Designing a minibinder against a bacterial signal transduction protein

The target was a signal transduction protein from Gammaproteobacteria, or possibly one domain of it.

Target sequence: MLVKEIMTRAVKTITPETRLQEVASLMCLHRFSGLPVVEGDDKLLGILAERDVLRYLFPSIEDVMGGMSSLDFDSMEGDYKKILEKKAADMMTPGAITVSPDMPILKAVSVMARHNFRRIPVAEGDKLVGMISLGDIHRAIFMKSFSGS

Starting binder, 93 residues: QDLLSSGLLFARLFMMYIFQRMEEGDPEVFRALLRAFRNFLRDSRRDGGFSKEEMRELKEFAAELHDEDDDDDEAMERFMQEIMRAIDEVMEQ

The site was largely helical. Target A24, C28, L54, L57, F58, F73 and Y80 offered a mostly nonpolar surface, bordered by Q21, S25, R31 and E77, and by I61, V64 and M65. The binder laid its first helix across it, supported by its N-terminal loop and the next two helices. The structures and binding effects described here, however plausible, were all computed rather than measured. Mutations always refer to the binder.

The first candidate, carrying S44->L, R56->E and E64->Q, was predicted to grip the target just as tightly as the starting design. Binder L44 grazed target E77, position 56 stayed out of contact, and Q64 only brushed target R31, where E64 had made a backbone hydrogen bond. Binder L4 also lost its backbone hydrogen bonds, while S6 gained contact with target Y80. The starting design remained the current lead.

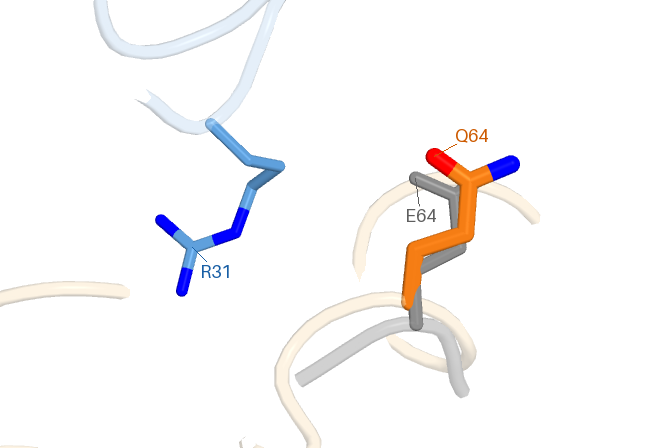
E64->Q beside target R31, with the old side chain gray, the new one orange and the target's residues blue. The close-ups each come from a single predicted structure, whose polar contacts are dashed; the text goes by what most predictions agree on, which may be fewer bonds.

Modeling suggested that, upon L13->V, F14->W and Y17->W, the binder lost affinity. Binder L13 had sat among target A24, C28, L54, F58 and Y80, F14 had met F58, L71 and F73, and Y17 had leaned on F58 while hydrogen bonding to the backbone of P59. The variant could not be placed reliably. Shortening the central leucine while enlarging both nearby rings may have spoiled the fit around target F58.

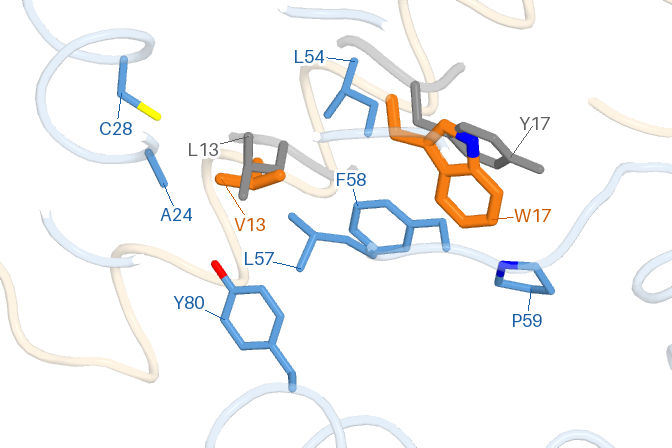
L13->V and Y17->W with target A24, C28, L54, F58, P59 and Y80.

Against the target, the F10->Y, L13->R form was predicted to perform worse than the current lead. Binder F10 had nestled against target F58, F73 and Y80, beside the equally nonpolar seat of L13. No dependable complex emerged, but burying a hydroxyl and a positive charge there would probably be costly.

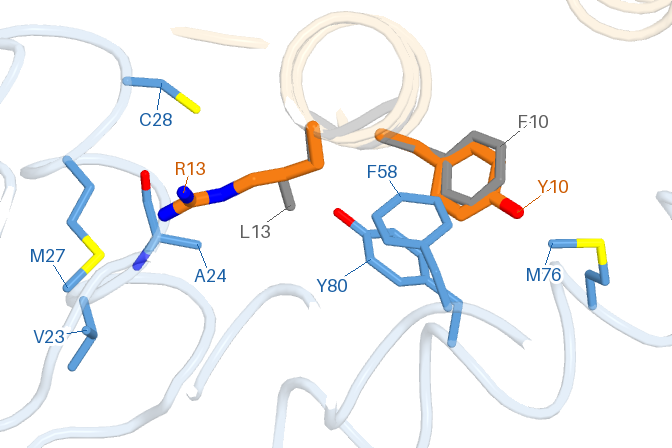
L13->R and F10->Y, laid onto the earlier design's pose, with target A24, C28, F58 and Y80.

For L9->V with E28->H, the predicted affinity declined. Binder L9 had reached target Q21, A24, C28, Y80 and L84, whereas E28 had only skimmed target M65. The new arrangement was uncertain. I would suspect the valine, which is shorter and less comfortable in a helix, although it was not tested alone.

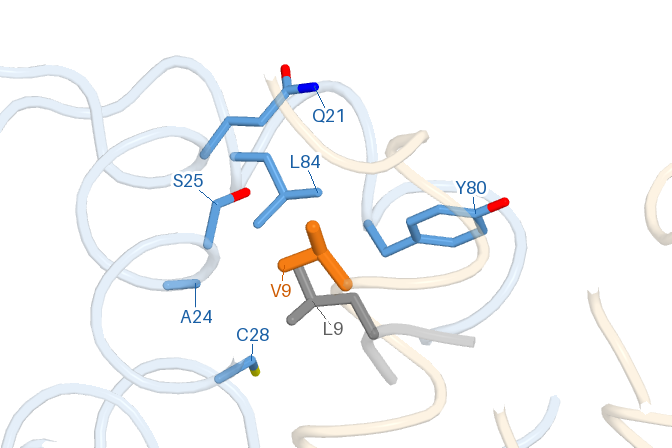
L9->V among target Q21, A24, C28, Y80 and L84.

With Q1->S, S6->P and G7->P in place, the target was engaged better in the model. Binder S6 had been only loosely associated with target Y80, K81 and L84; P6 rested on L84 and made a backbone hydrogen bond with Y80. Binder S1 remained marginal and P7 had no lasting contact, while L9 and L13 shed some packing. Proline restricts the backbone and can suit a helix's first turn, so the pair may have steadied this end. All three mutations passed into the new lead.

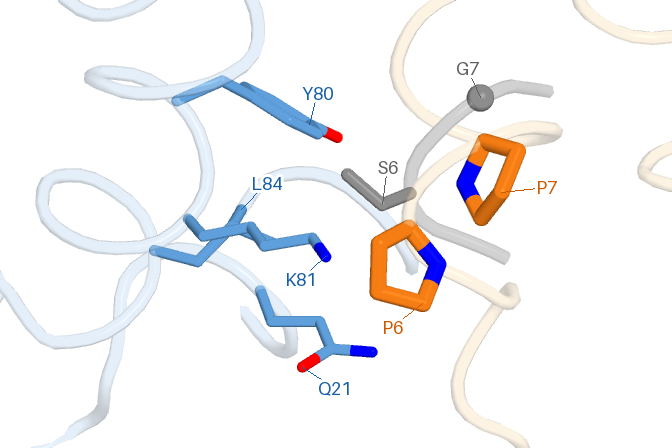
S6->P and G7->P near target Q21, Y80, K81 and L84.

Upon L13->M and F61->W, the complex was predicted to form as readily as before. Binder M13 kept target L54, L57 and F58, exchanging A24 and C28 for V53, while W61 retained little of the phenylalanine's contact with target C28. Backbone hydrogen bonds to target Y80 disappeared, but binder F10 and F14 picked up target M76. A flexible, nonpolar methionine seemed an acceptable substitute for leucine, and the lead was unchanged.

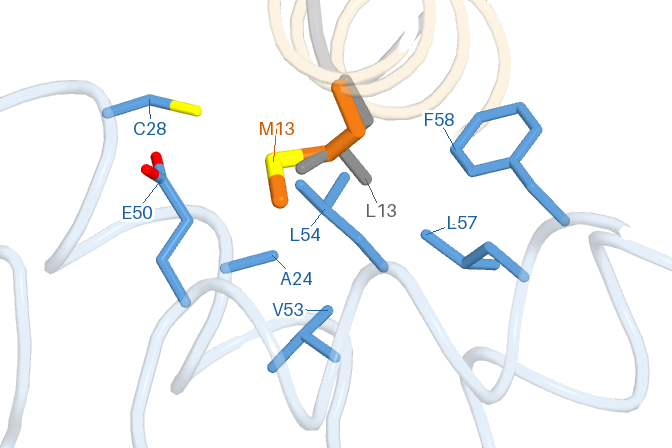
L13->M with target A24, C28, V53, L54, L57 and F58.

The P6->M, R12->Y, R21->D form was expected to hold the target about as tightly as the current lead. Binder M6 spread over target Q21, Y80, I83 and L84 but lacked the proline's backbone hydrogen bond. Binder Y12 and D21 kept their predecessors' contacts with target C28 and I61, respectively, suggesting that neither site needed arginine's charge. A salt bridge also appeared between binder E64 and target R31, but the lead stayed.

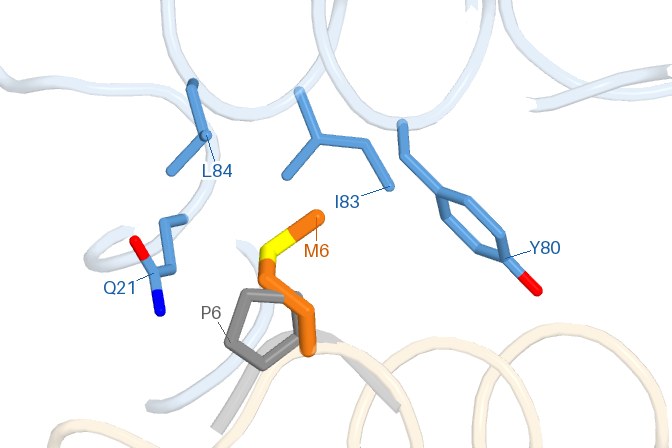
P6->M with target Q21, Y80, I83 and L84.

With D2->L and V29->E, modeling pointed to a loss of affinity. Position 2 was peripheral before and after. Binder V29 had lain against target V64 and M65, whereas E29 met I61 instead. A carboxylate is poorly suited to these greasy side chains, which plausibly explained the decline.

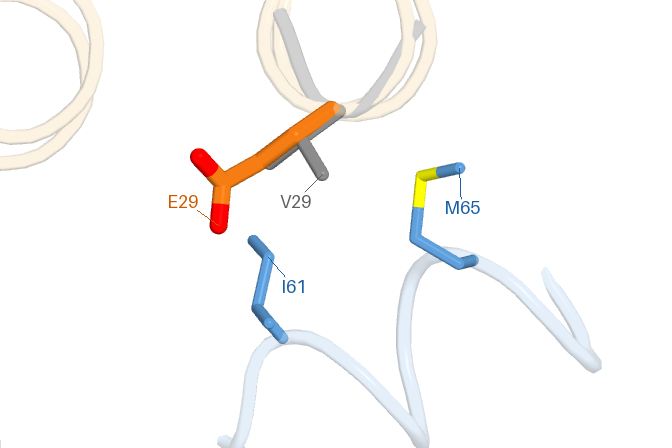
V29->E near target I61 and M65, with the old binder laid onto the new pose.

The L3->N, F10->M candidate fared worse than the current lead in the predictions. Binder N3 gave up the leucine's contact with target E22, and neighboring L4 lost its backbone hydrogen bonds to target Q21 and S25. Binder M10 still reached target F58 and Y80, though without the backbone hydrogen bond to Y80. Either a loosened loop or the missing ring could have been responsible.

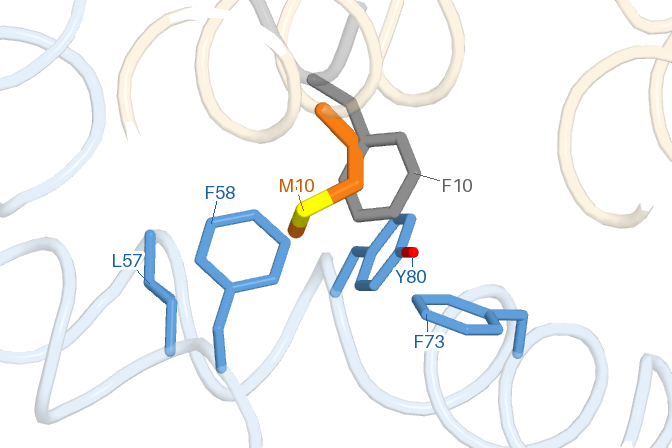
F10->M with target L57, F58, F73 and Y80.

For L9->Q with F14->Y, the computed affinity fell sharply. In the lead, binder L9 covered target Q21 and A24, and F14 lay against target F58 and F73. No trustworthy placement was found for the variant. Both mutations added polar groups where hydrocarbon had been sheltered, perhaps stripping them of water without supplying hydrogen-bond partners.

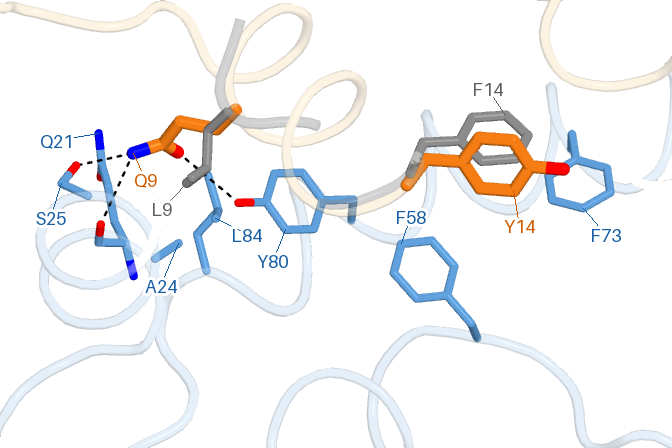
L9->Q and F14->Y with target Q21, A24, F58 and F73.

With L4->V, F10->I and F40->R in place, modeled engagement was far worse. Binder V4 lost the leucine's hold on target Q21, S25 and L29, and I10 kept target Y80 but no longer reached F58. Binder P6 also let go of target Y80 and L84. Binder R40 met target F73 and formed a salt bridge with E77, which F40 had only grazed, but this apparently could not make up for the losses near the N-terminus.

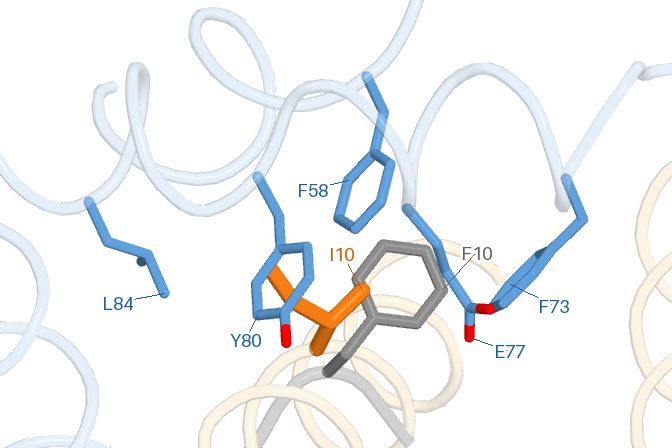
F10->I with target F58, F73, E77, Y80 and L84.

Upon L9->K, Y17->R and F61->L, the complex was predicted to form far less readily, and its geometry was unresolved. Charges replaced binder L9, over target Q21 and A24, and Y17, whose ring had met target F58 and whose hydrogen bond had reached P59. Binder F61, against target C28, also lost its ring. The new charges were the likelier culprits, though the effects could not be separated.

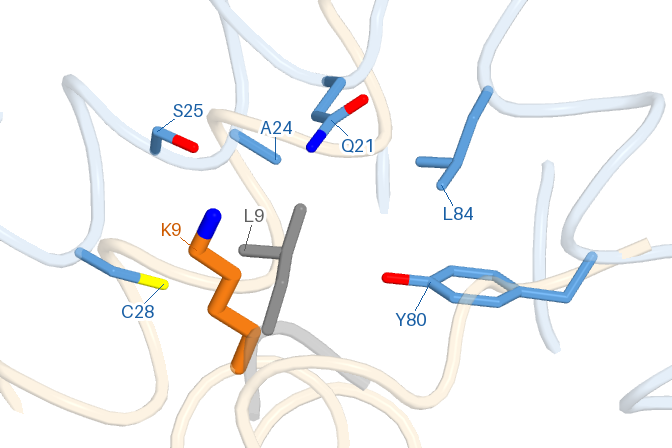
L9->K, laid onto the earlier design's pose, with target Q21, A24, C28 and Y80.

The G49->E, M80->F form was predicted to grip the target more tightly. Neither position had made a stable contact before. Binder F80 still made none, and E49 came near the like-charged target E77, ordinarily a liability. Binder F61 gained target R31, while V29 lost target V64. These contacts did not explain the improvement, which might have arisen within the binder's own fold. Both mutations were carried forward.

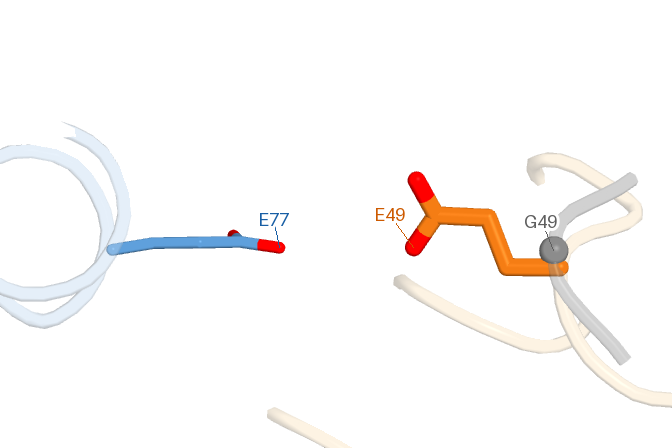
G49->E near target E77.

Modeling suggested that the binder retained its affinity upon E24->D and D26->Q. Binder D24 and Q26 settled against target I61 and M65, respectively, which the old residues had only brushed, and V29 regained target V64. Extra contact at this rim brought no clear benefit, and the lead stood.

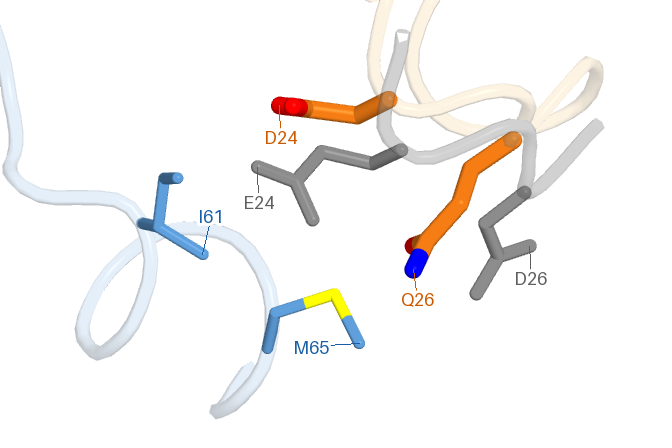
E24->D and D26->Q with target I61 and M65.

The R21->V, E64->Q candidate was computed to outperform the current lead. Binder V21 touched target I61 more lightly than the arginine had, while Q64 lay more closely against target R31 than the glutamate had. Binder E24, D26 and V29 gained contact with target I61, M65 and V64, respectively, although L13 lost target C28. The smaller valine may have let this edge settle. E64->Q had earlier been part of a neutral candidate, so neither mutation could be credited alone; both entered the new lead.

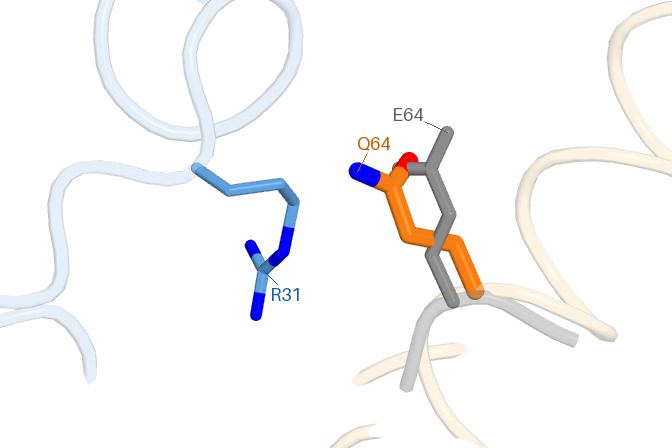
E64->Q against target R31.

For D26->Y with D43->N, predicted affinity showed no real departure from the current lead. Binder Y26 added target I61 to the aspartate's contact with M65, but binder E24 lost I61, so contact may simply have been redistributed. Position 43 stayed clear of the target, and neither mutation was kept.

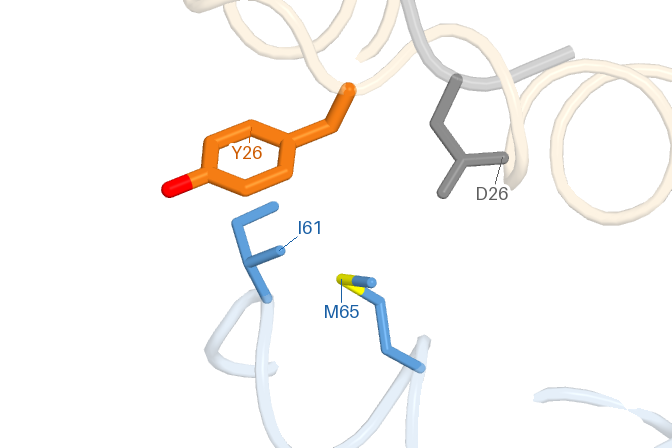
D26->Y with target I61 and M65, with the old binder laid onto the new pose.

The best design overall therefore combined Q1->S, S6->P, G7->P, R21->V, G49->E, E64->Q and M80->F. It was predicted to bind far better than the start, with a confidently modeled interface that included a salt bridge between binder E68 and target R31.

Final sequence: SDLLSPPLLFARLFMMYIFQVMEEGDPEVFRALLRAFRNFLRDSRRDGEFSKEEMRELKEFAAQLHDEDDDDDEAMERFFQEIMRAIDEVMEQ

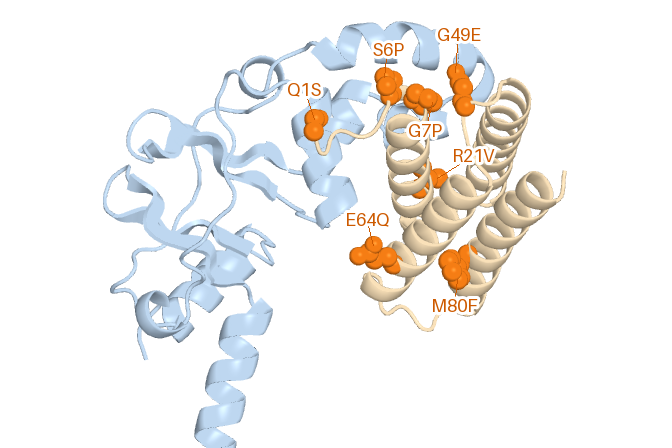
The whole final complex, with the target pale blue, the binder pale orange and the side chains that differ from the start as orange spheres.

For this target, the predictions favored preserving a nonpolar face on the binder's first helix: L9 over target Q21 and A24, leucine or methionine at 13 against target L54, L57 and F58, and the rings of F10, F14 and Y17 around target F58, with Y17 hydrogen bonding to the P59 backbone. They also favored binder L3 and L4 along target Q21 to L29, prolines at the start of the helix near target Y80 and L84, a nonpolar residue at 29 facing target V64, and F61, Q64 and E68 around target R31.

Binder positions 12, 21, 24 and 26 tolerated varied side chains. The changes to avoid, judging from mutations that always came in groups, were charged or shorter branched residues at 9 and 13, polar groups at 9, altered rings at 10, 14 and 17, shorter side chains at 3 and 4, and an acid at 29. The predicted gains all came from around or beyond a core whose residues were left intact.